# Nanobody variants against a carboxymuconolactone decarboxylase-like protein

The target is a carboxymuconolactone decarboxylase-like domain-containing protein, and the binder is a 122-residue nanobody. Nothing here is measured: both the structures and the effects on binding are computed predictions.

Target sequence: MNCQDIEKIGKIQSDRKTANEFYSKNSEVYRSFVSMERKTYSNGELEKRYKEMIAIGISIIINCESCLEWHIKEALRSGASEKQIIEAIEVGIEMGGGPATVSARFAMKVLKYYQQKA

Starting nanobody: EVQLVESGGRLVRTGGSLRLSCAASGRIDDDYFFGWFRQAPGKEREVVAAILWWSGGTWHADFVKGRFTISRDNAKNTVYLQMNSLKPEDTAVYYCAANDDTTLKPEKYDYWGQGTQVTVSS

The two are predicted to dock like this:
Amino acid sequence: MNCQDIEKIGKIQSDRKTANEFYSKNSEVYRSFVSMERKTYSNGELEKRYKEMIAIGISIIINCESCLEWHIKEALRSGASEKQIIEAIEVGIEMGGGPATVSARFAMKVLKYYQQKA
Amino acid sequence: EVQLVESGGRLVRTGGSLRLSCAASGRIDDDYFFGWFRQAPGKEREVVAAILWWSGGTWHADFVKGRFTISRDNAKNTVYLQMNSLKPEDTAVYYCAANDDTTLKPEKYDYWGQGTQVTVSS
């Protein structure tokens, strides 16, 4: 990974933090969305890591880089392996075709950012 | 809110090895990004290596080319820099720094140690 990739990931994280603070103070609707998100990704009949991997596949199709950065992080923190996350990405690629492979390029960079190989 | 104290800097001969330690105290957020920086006399501070606290994901500058390795021990709240095959051009003050956002830019780091001197002799 090069310096530009590192700084892009950092800006995504920083922008999300800033926006979340702003909208949580200024929007009741946004606070309701945050509550819904928390319930969605809690352990239930599907454990959190599986719900996060579903979200990774969806994020590939909709080409949401901030979503990919967030859900890959949360999948890893909840116990998903790199190989499992690659399979979630593959489902997104199969459903989305050629354009989904572009989203997968960024997902690869997020994986490398979190999973340094010795 | 985090305080950083570097240690381990000393005089070593060319080709030698040295391990720097950065003891972190206070509150350490899982999302903290730690970096080792160095500053040689008359030069600007430059990033050497960086590590994400919770995942252990690392980045190393090209000029270390496998000679230096950043690591951390979450149980000891310590970040390390293993320096092998040292050269006279590695002579610098080495700084540990932390930030709550990912960056390699020294001007964006909020928390700094006081530095530890590394001197590599011929």
């Amino acid at each position: 990974m090069n310096c530009q990739d590192i700084e892009k990931i950092g800006k995504i994280q920083s922008d999300r933090k800033t926006a979340n603070e702003f909208y949580s103070k200024n929007s009741e609707v946004y606070r309701s969305f945050v509550s819904m998100e928390r319930k969605t990704y809690s352990n239930g009949e599907l454990e959190k890591r599986y719900k996060e991997m579903i979200a990774i596949g969806i994020s590939i199709i909709i080409n949401c880089e901030s979503c990919l950065e967030w859900h890959i992080k949360e999948a890893l923190r909840s116990g998903a392996s790199e190989k499992q996350i690659i399979e979630a990405i593959e489902v997104g690629i199969e459903m989305g075709g050629g354009p989904a492979t572009v989203s997968a390029r960024f997902a690869m960079k997020v994986l490398k950012y979190y999973q340094q190989k010795a | 809110e985090v305080q950083l104290v570097e240690s381990g800097g000393r005089l070593v001969r060319t080709g030698g090895s040295l391990r720097l330690s950065c003891a972190a105290s206070g509150r350490i957020d899982d999302d903290y990004f730690f970096g080792w920086f160095r500053q040689a006399p008359g030069k600007e501070r430059e990033v050497v290596a960086a590590i994400l606290w919770w995942s252990g994901g690392t980045w190393h500058a090209d000029f270390v080319k496998g000679r230096f390795t950043i690591s951390r021990d979450n149980a000891k709240n310590t970040v390390y820099l293993q320096m092998n095959s040292l050269k006279p051009e590695d002579t610098a003050v080495y700084y540990c720094a932390a930030n709550d956002d990912t960056t390699l830019k020294p001007e964006k780091y909020d928390y700094w140690g006081q530095g530890t001197q590394v001197t590599v002799s011929s």

Residues are numbered sequentially along each chain, without an antibody numbering scheme.

All three binding loops reach the target. In CDR1, D30 forms a salt bridge with target R77, and D31 with target K73 and R77. In CDR2, L52, W54 and S55 gather around target Y113 and Y114, while T58 rests on target Q116 and W59 on target C3. CDR3 follows the target's N-terminal helix: binder D100 and D101 pair with target K17, T102 hydrogen-bonds to target Q13 and Y113, and binder residues 103 to 105 meet target E7.

Each step mutates the parent, meaning the best design so far.

## Step 1: G57F

Put simply, G57F is predicted to make the nanobody stick far more tightly. The CDR2 glycine only grazes the target, whereas phenylalanine lies against target M1, I6 and Y113. Filling this hydrophobic space probably outweighs the loss of binder S55's hydrogen bond to the target backbone. G57F is carried forward.

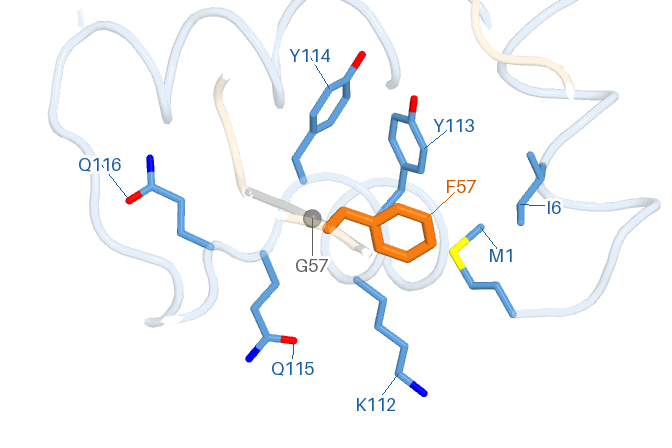
G57F near target M1, I6 and Y113, with the old residue gray, the new side chain orange and target residues blue. These views use one predicted model apiece and draw its polar contacts as dashes; the text follows the consensus of the predictions, so the two can differ.

## Step 2: D31I

The D31I variant is a much weaker predicted binder than the parent. In CDR1, the aspartate pairs with target K73 and R77, charges that isoleucine cannot balance. That is a plausible cause, although the variant cannot be placed reliably on the target. D31 stays.

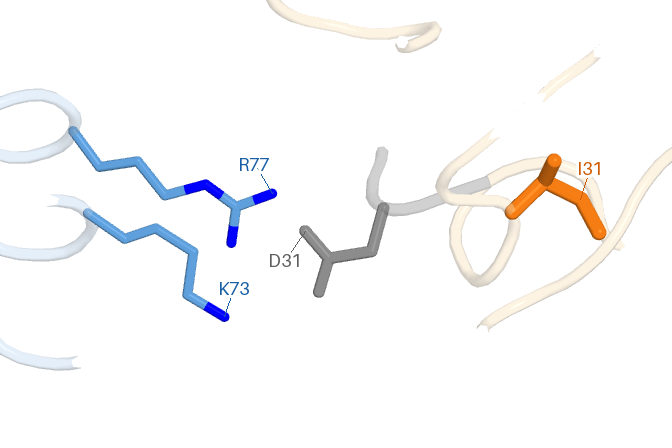
D31I laid onto the parent's pose, beside target K73 and R77.

## Step 3: D101R

Compared with the parent, the binder carrying D101R shows essentially no change in predicted affinity. In this parent the CDR3 aspartate simply rests on target S14, and arginine does too. Its positive charge comes close to target K17 with no evident net penalty. The parent stands.

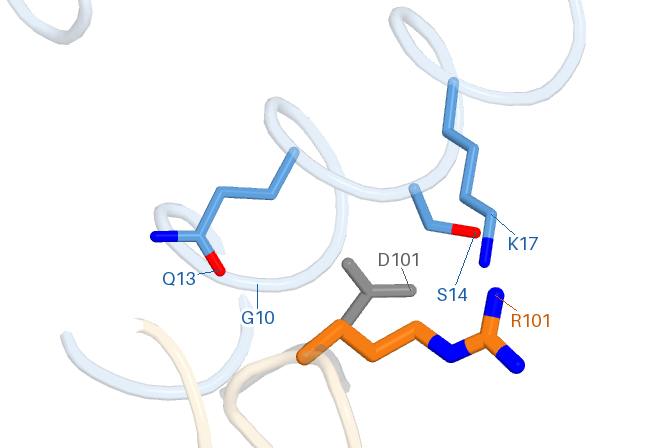
D101R beside target S14 and K17.

## Step 4: D101Y

With D101Y present, modelled binding appears enhanced. Tyrosine keeps the contact with target S14 and extends over G10, where the lack of a side chain likely lets a ring lie close to the helix. Binder T58 also gains contacts with target Q116 and A118. This becomes the parent.

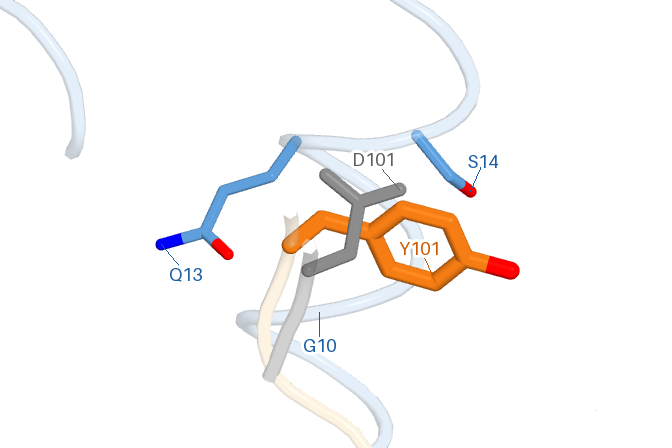
D101Y with target G10, Q13 and S14.

## Step 5: S55I

With S55I, predicted binding weakens. The CDR2 serine only brushes the target, while isoleucine presses against target Y114 and Q116. However, binder F57 and T58 lose contacts with the target's C-terminal tail, suggesting that the added bulk disturbs its neighbours. Serine is retained.

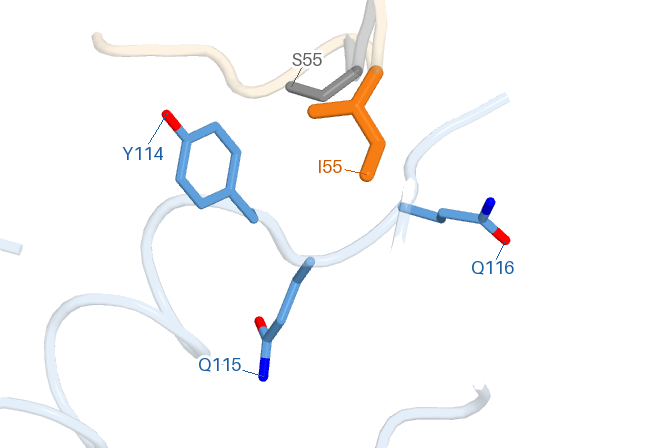
S55I beside target Y114, Q115 and Q116.

## Step 6: W54F

When W54F is introduced, the modelled complex is weaker. The CDR2 tryptophan spans target K73, R77 and Y114, but phenylalanine reaches only the last two. The shorter reach may explain the cost in this setting, and the mutation is dropped.

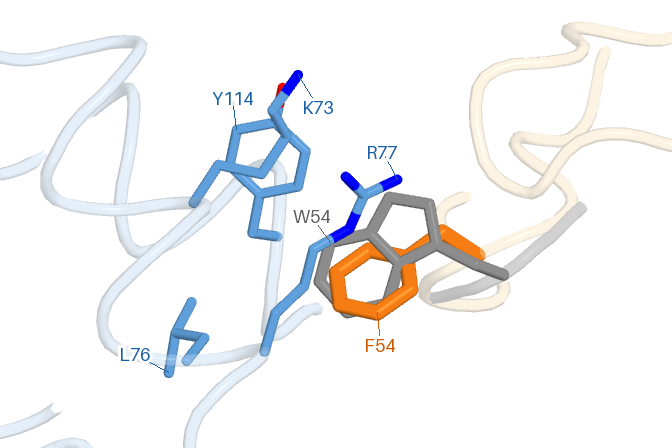
W54F among target K73, R77 and Y114.

## Step 7: W54S+F57V+D100T

W54S+F57V+D100T is predicted to make the nanobody stick far less tightly. Serine 54 has no stable partner, valine 57 retains only target Y113, and threonine 100 gives up the salt bridge to target K17. Binder D30 and T58 lose contacts too. The blame cannot be divided among the three mutations, and none is kept.

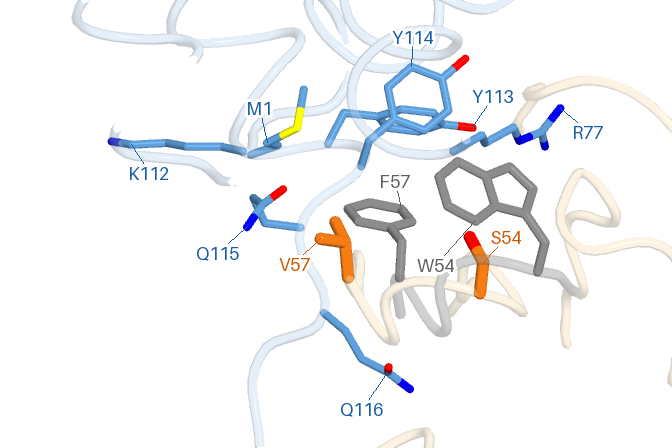
F57V and W54S with target M1, R77, Y113 and Y114.

## Step 8: T58D

The T58D variant is computed to bind about as well as the parent. This CDR2 position trades hydrogen bonds with target Q116 and A118 for a salt bridge with target K117, and neighbouring contacts rearrange. The tail seems to accept either arrangement. T58 remains.

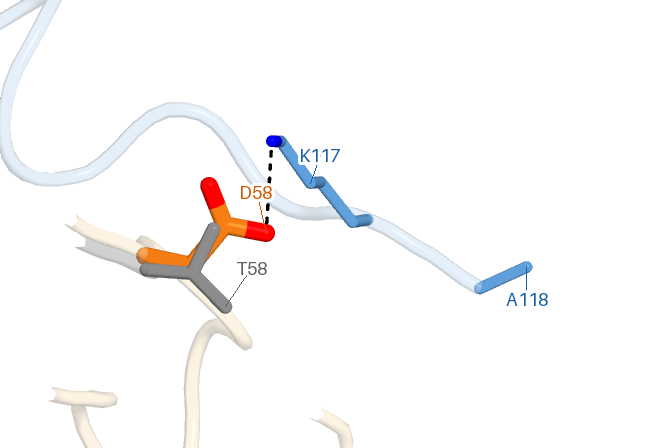
T58D next to target K117 and A118.

## Step 9: D100E

Relative to the parent, the binder carrying D100E shows no real change in predicted affinity. Both CDR3 acids form a salt bridge with target K17, whose flexible side chain presumably accommodates the extra methylene. The parent is unchanged.

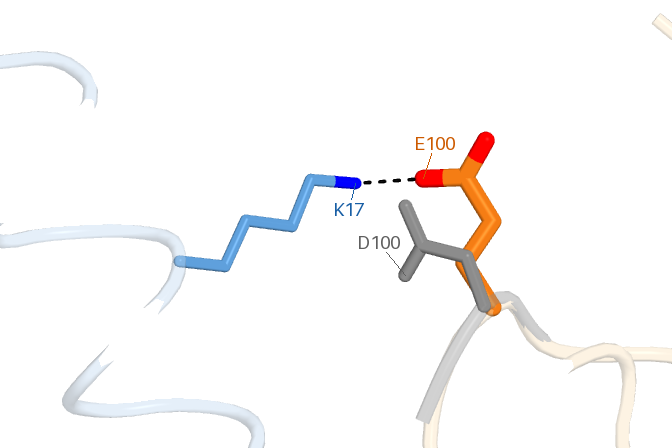
D100E beside target K17.

## Step 10: Y101H

In the presence of Y101H, computed binding appears diminished. Histidine touches target G10 and S14 just as tyrosine does, so these contacts do not explain the drop. Next door, binder D100 swaps its salt bridge to target K17 for a backbone hydrogen bond, which may contribute. Tyrosine stays.

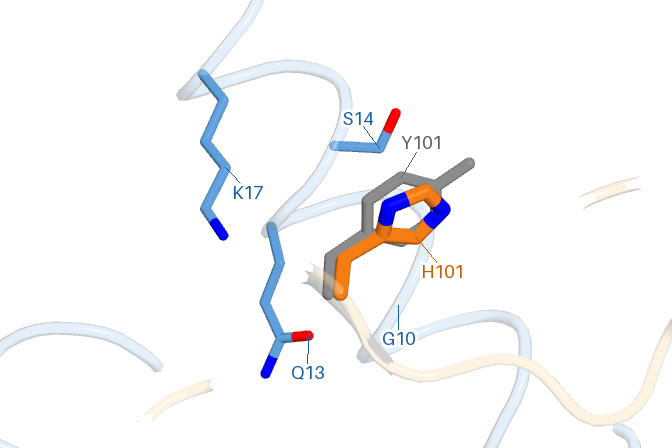
Y101H with target G10, S14 and K17.

## Step 11: F57N+Y101L+T102F

With F57N+Y101L+T102F, predicted binding weakens sharply, and no dependable binding mode emerges. The mutations remove the ring against target M1, I6 and Y113, the ring over target G10 and S14, and the hydroxyl that bonds to target Q13 and Y113. Any of these could matter, and the set is discarded.

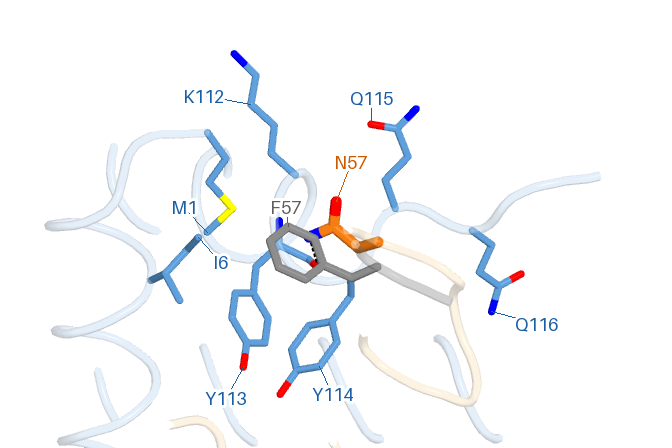
F57N near target M1, I6, Y113 and Q116.

## Step 12: W54G+D100E+T102A

When W54G+D100E+T102A is introduced, the predicted complex is tighter. Glycine 54 exchanges the tryptophan's packing for a backbone hydrogen bond to target Q116, and glutamate 100 holds target K17. Alanine 102 loses the threonine's side-chain hydrogen bonds but keeps its backbone bond to target Q13.

Elsewhere, binder F33 now meets target I6 and Y113, and binder S55 bonds to the backbone of target Y113, while binder D30, F57 and T58 give up some contact. Smaller side chains may let the loops settle differently, but no single mutation can be credited; D100E alone made little difference. All three are carried forward.

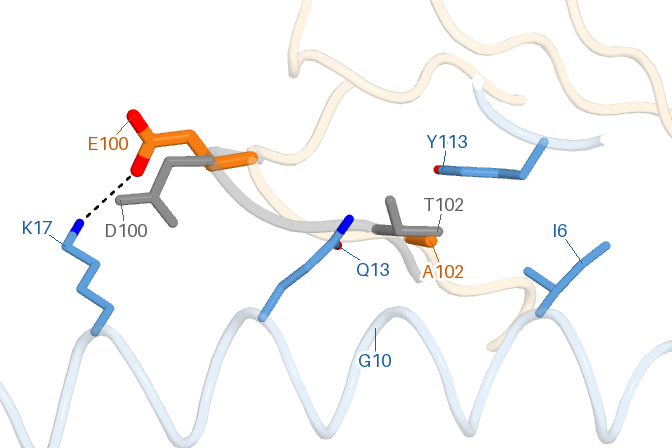
T102A and D100E with target Q13, K17 and Y113.

## Step 13: S55R

Put simply, S55R is expected to make the nanobody stick less tightly. In this parent, serine sits against target Y114 and hydrogen-bonds to the target backbone at Y113 and K117. Arginine merely skims the tail, and binder G54 loses its bond to target Q116. As with isoleucine, size is the likely problem, so S55 stays.

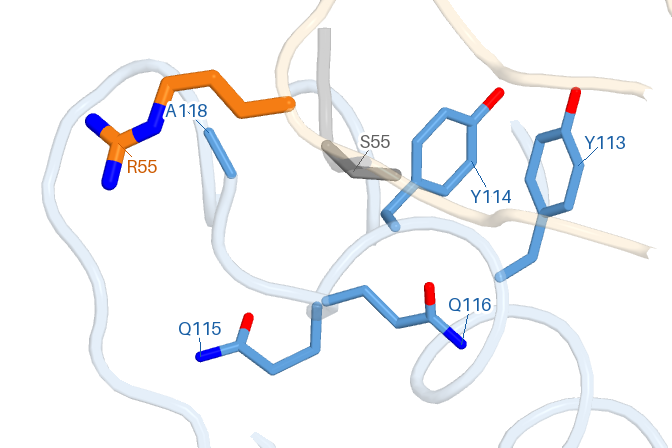
S55R near target Y113, Y114 and Q116.

## Step 14: K108I

The K108I variant is much like the parent in predicted binding. The CDR3 lysine forms a salt bridge with target E7, whereas isoleucine makes no lasting contact. That bridge apparently adds little, perhaps because binder T103 and L104 already hydrogen-bond to the same glutamate. The parent is kept.

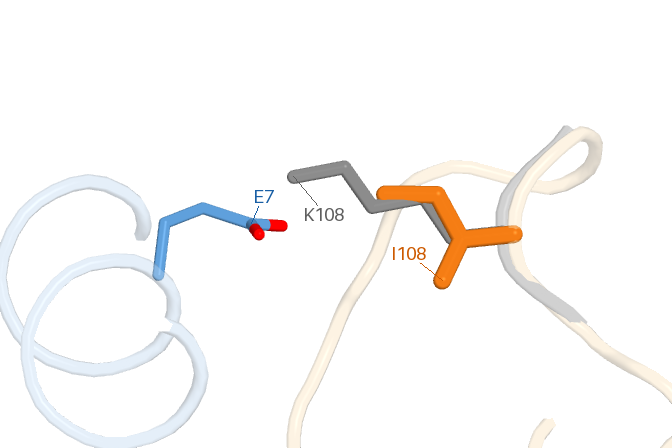
K108I beside target E7.

## Step 15: F57I

Compared with the parent, the binder carrying F57I shows a loss of predicted affinity. Isoleucine still touches target M1 and Y113 but misses I6. Binder W59 also leaves target C3, and binder K108 loses its salt bridge. Hydrophobicity alone seems insufficient without the ring's reach, and F57 remains.

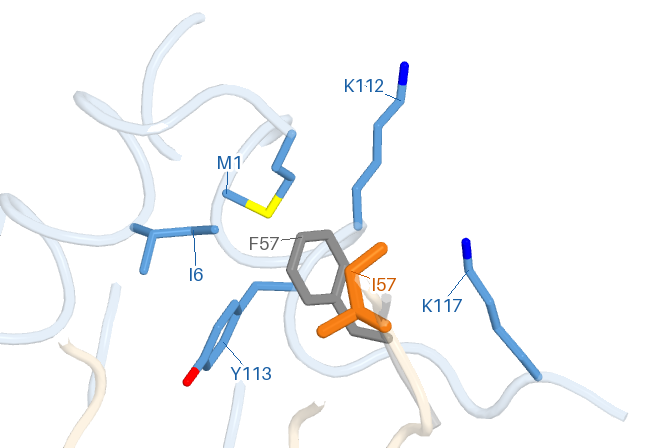
F57I among target M1, I6 and Y113.

## Step 16: A102L

In the presence of A102L, modelled binding appears greatly diminished. Alanine sits close enough for its backbone to bond to target Q13, while the leucine variant finds no reliable placement. Crowding is a reasonable inference, since both alanine and threonine fit here. The mutation is rejected.

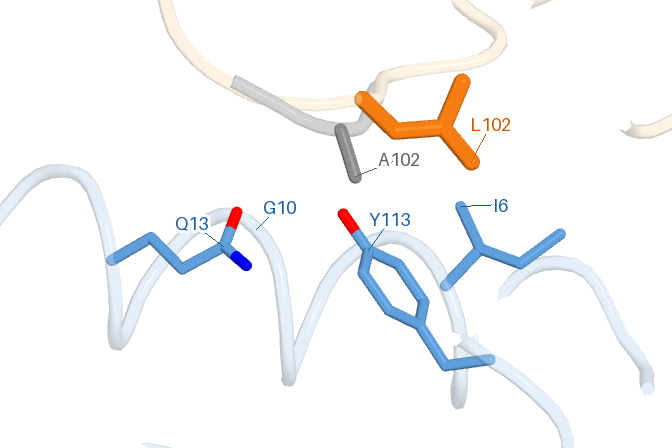
A102L with target I6, G10, Q13 and Y113.

## The best design and what the target wants

The best of the series is the step 12 design, W54G+G57F+D100E+D101Y+T102A relative to the start. It is predicted to bind far better than the starting nanobody, with a confidently modelled interface.

Final nanobody: EVQLVESGGRLVRTGGSLRLSCAASGRIDDDYFFGWFRQAPGKEREVVAAILWGSGFTWHADFVKGRFTISRDNAKNTVYLQMNSLKPEDTAVYYCAANEYATLKPEKYDYWGQGTQVTVSS

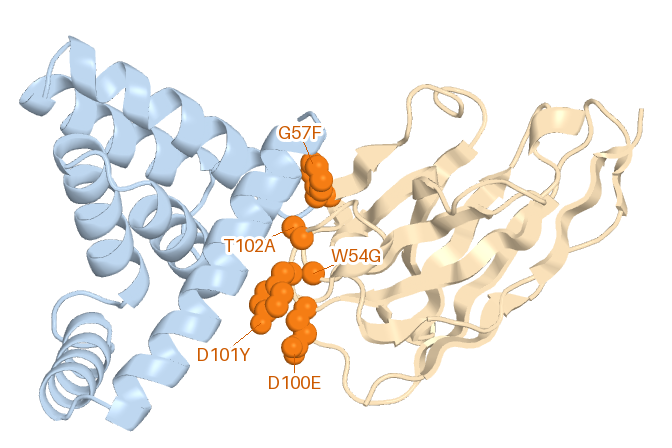
The final complex, with the target pale blue, the binder pale orange and side chains that differ from the start as orange spheres.

The predictions favor two aromatic anchors on the binder: phenylalanine at 57, against target M1, I6 and Y113, and tyrosine at 101, over target G10 and S14. Binder F33, L52, W59 and L104 extend the hydrophobic contact, though none is varied here. Acidic side chains suit binder position 31, facing target R77, and position 100, where either aspartate or glutamate pairs with target K17.

Where the loops approach closely, the predictions favor small binder residues: serine at 55 and alanine at 102. Position 54 seems to depend on context, since tryptophan beats phenylalanine, yet glycine serves in the best design alongside E100 and A102. Positions 58 and 108 tolerate the substitutions tried. The changes to avoid are added bulk at 55 or 102, smaller replacements for the two aromatic anchors, and a hydrophobic residue in place of the acid at 31.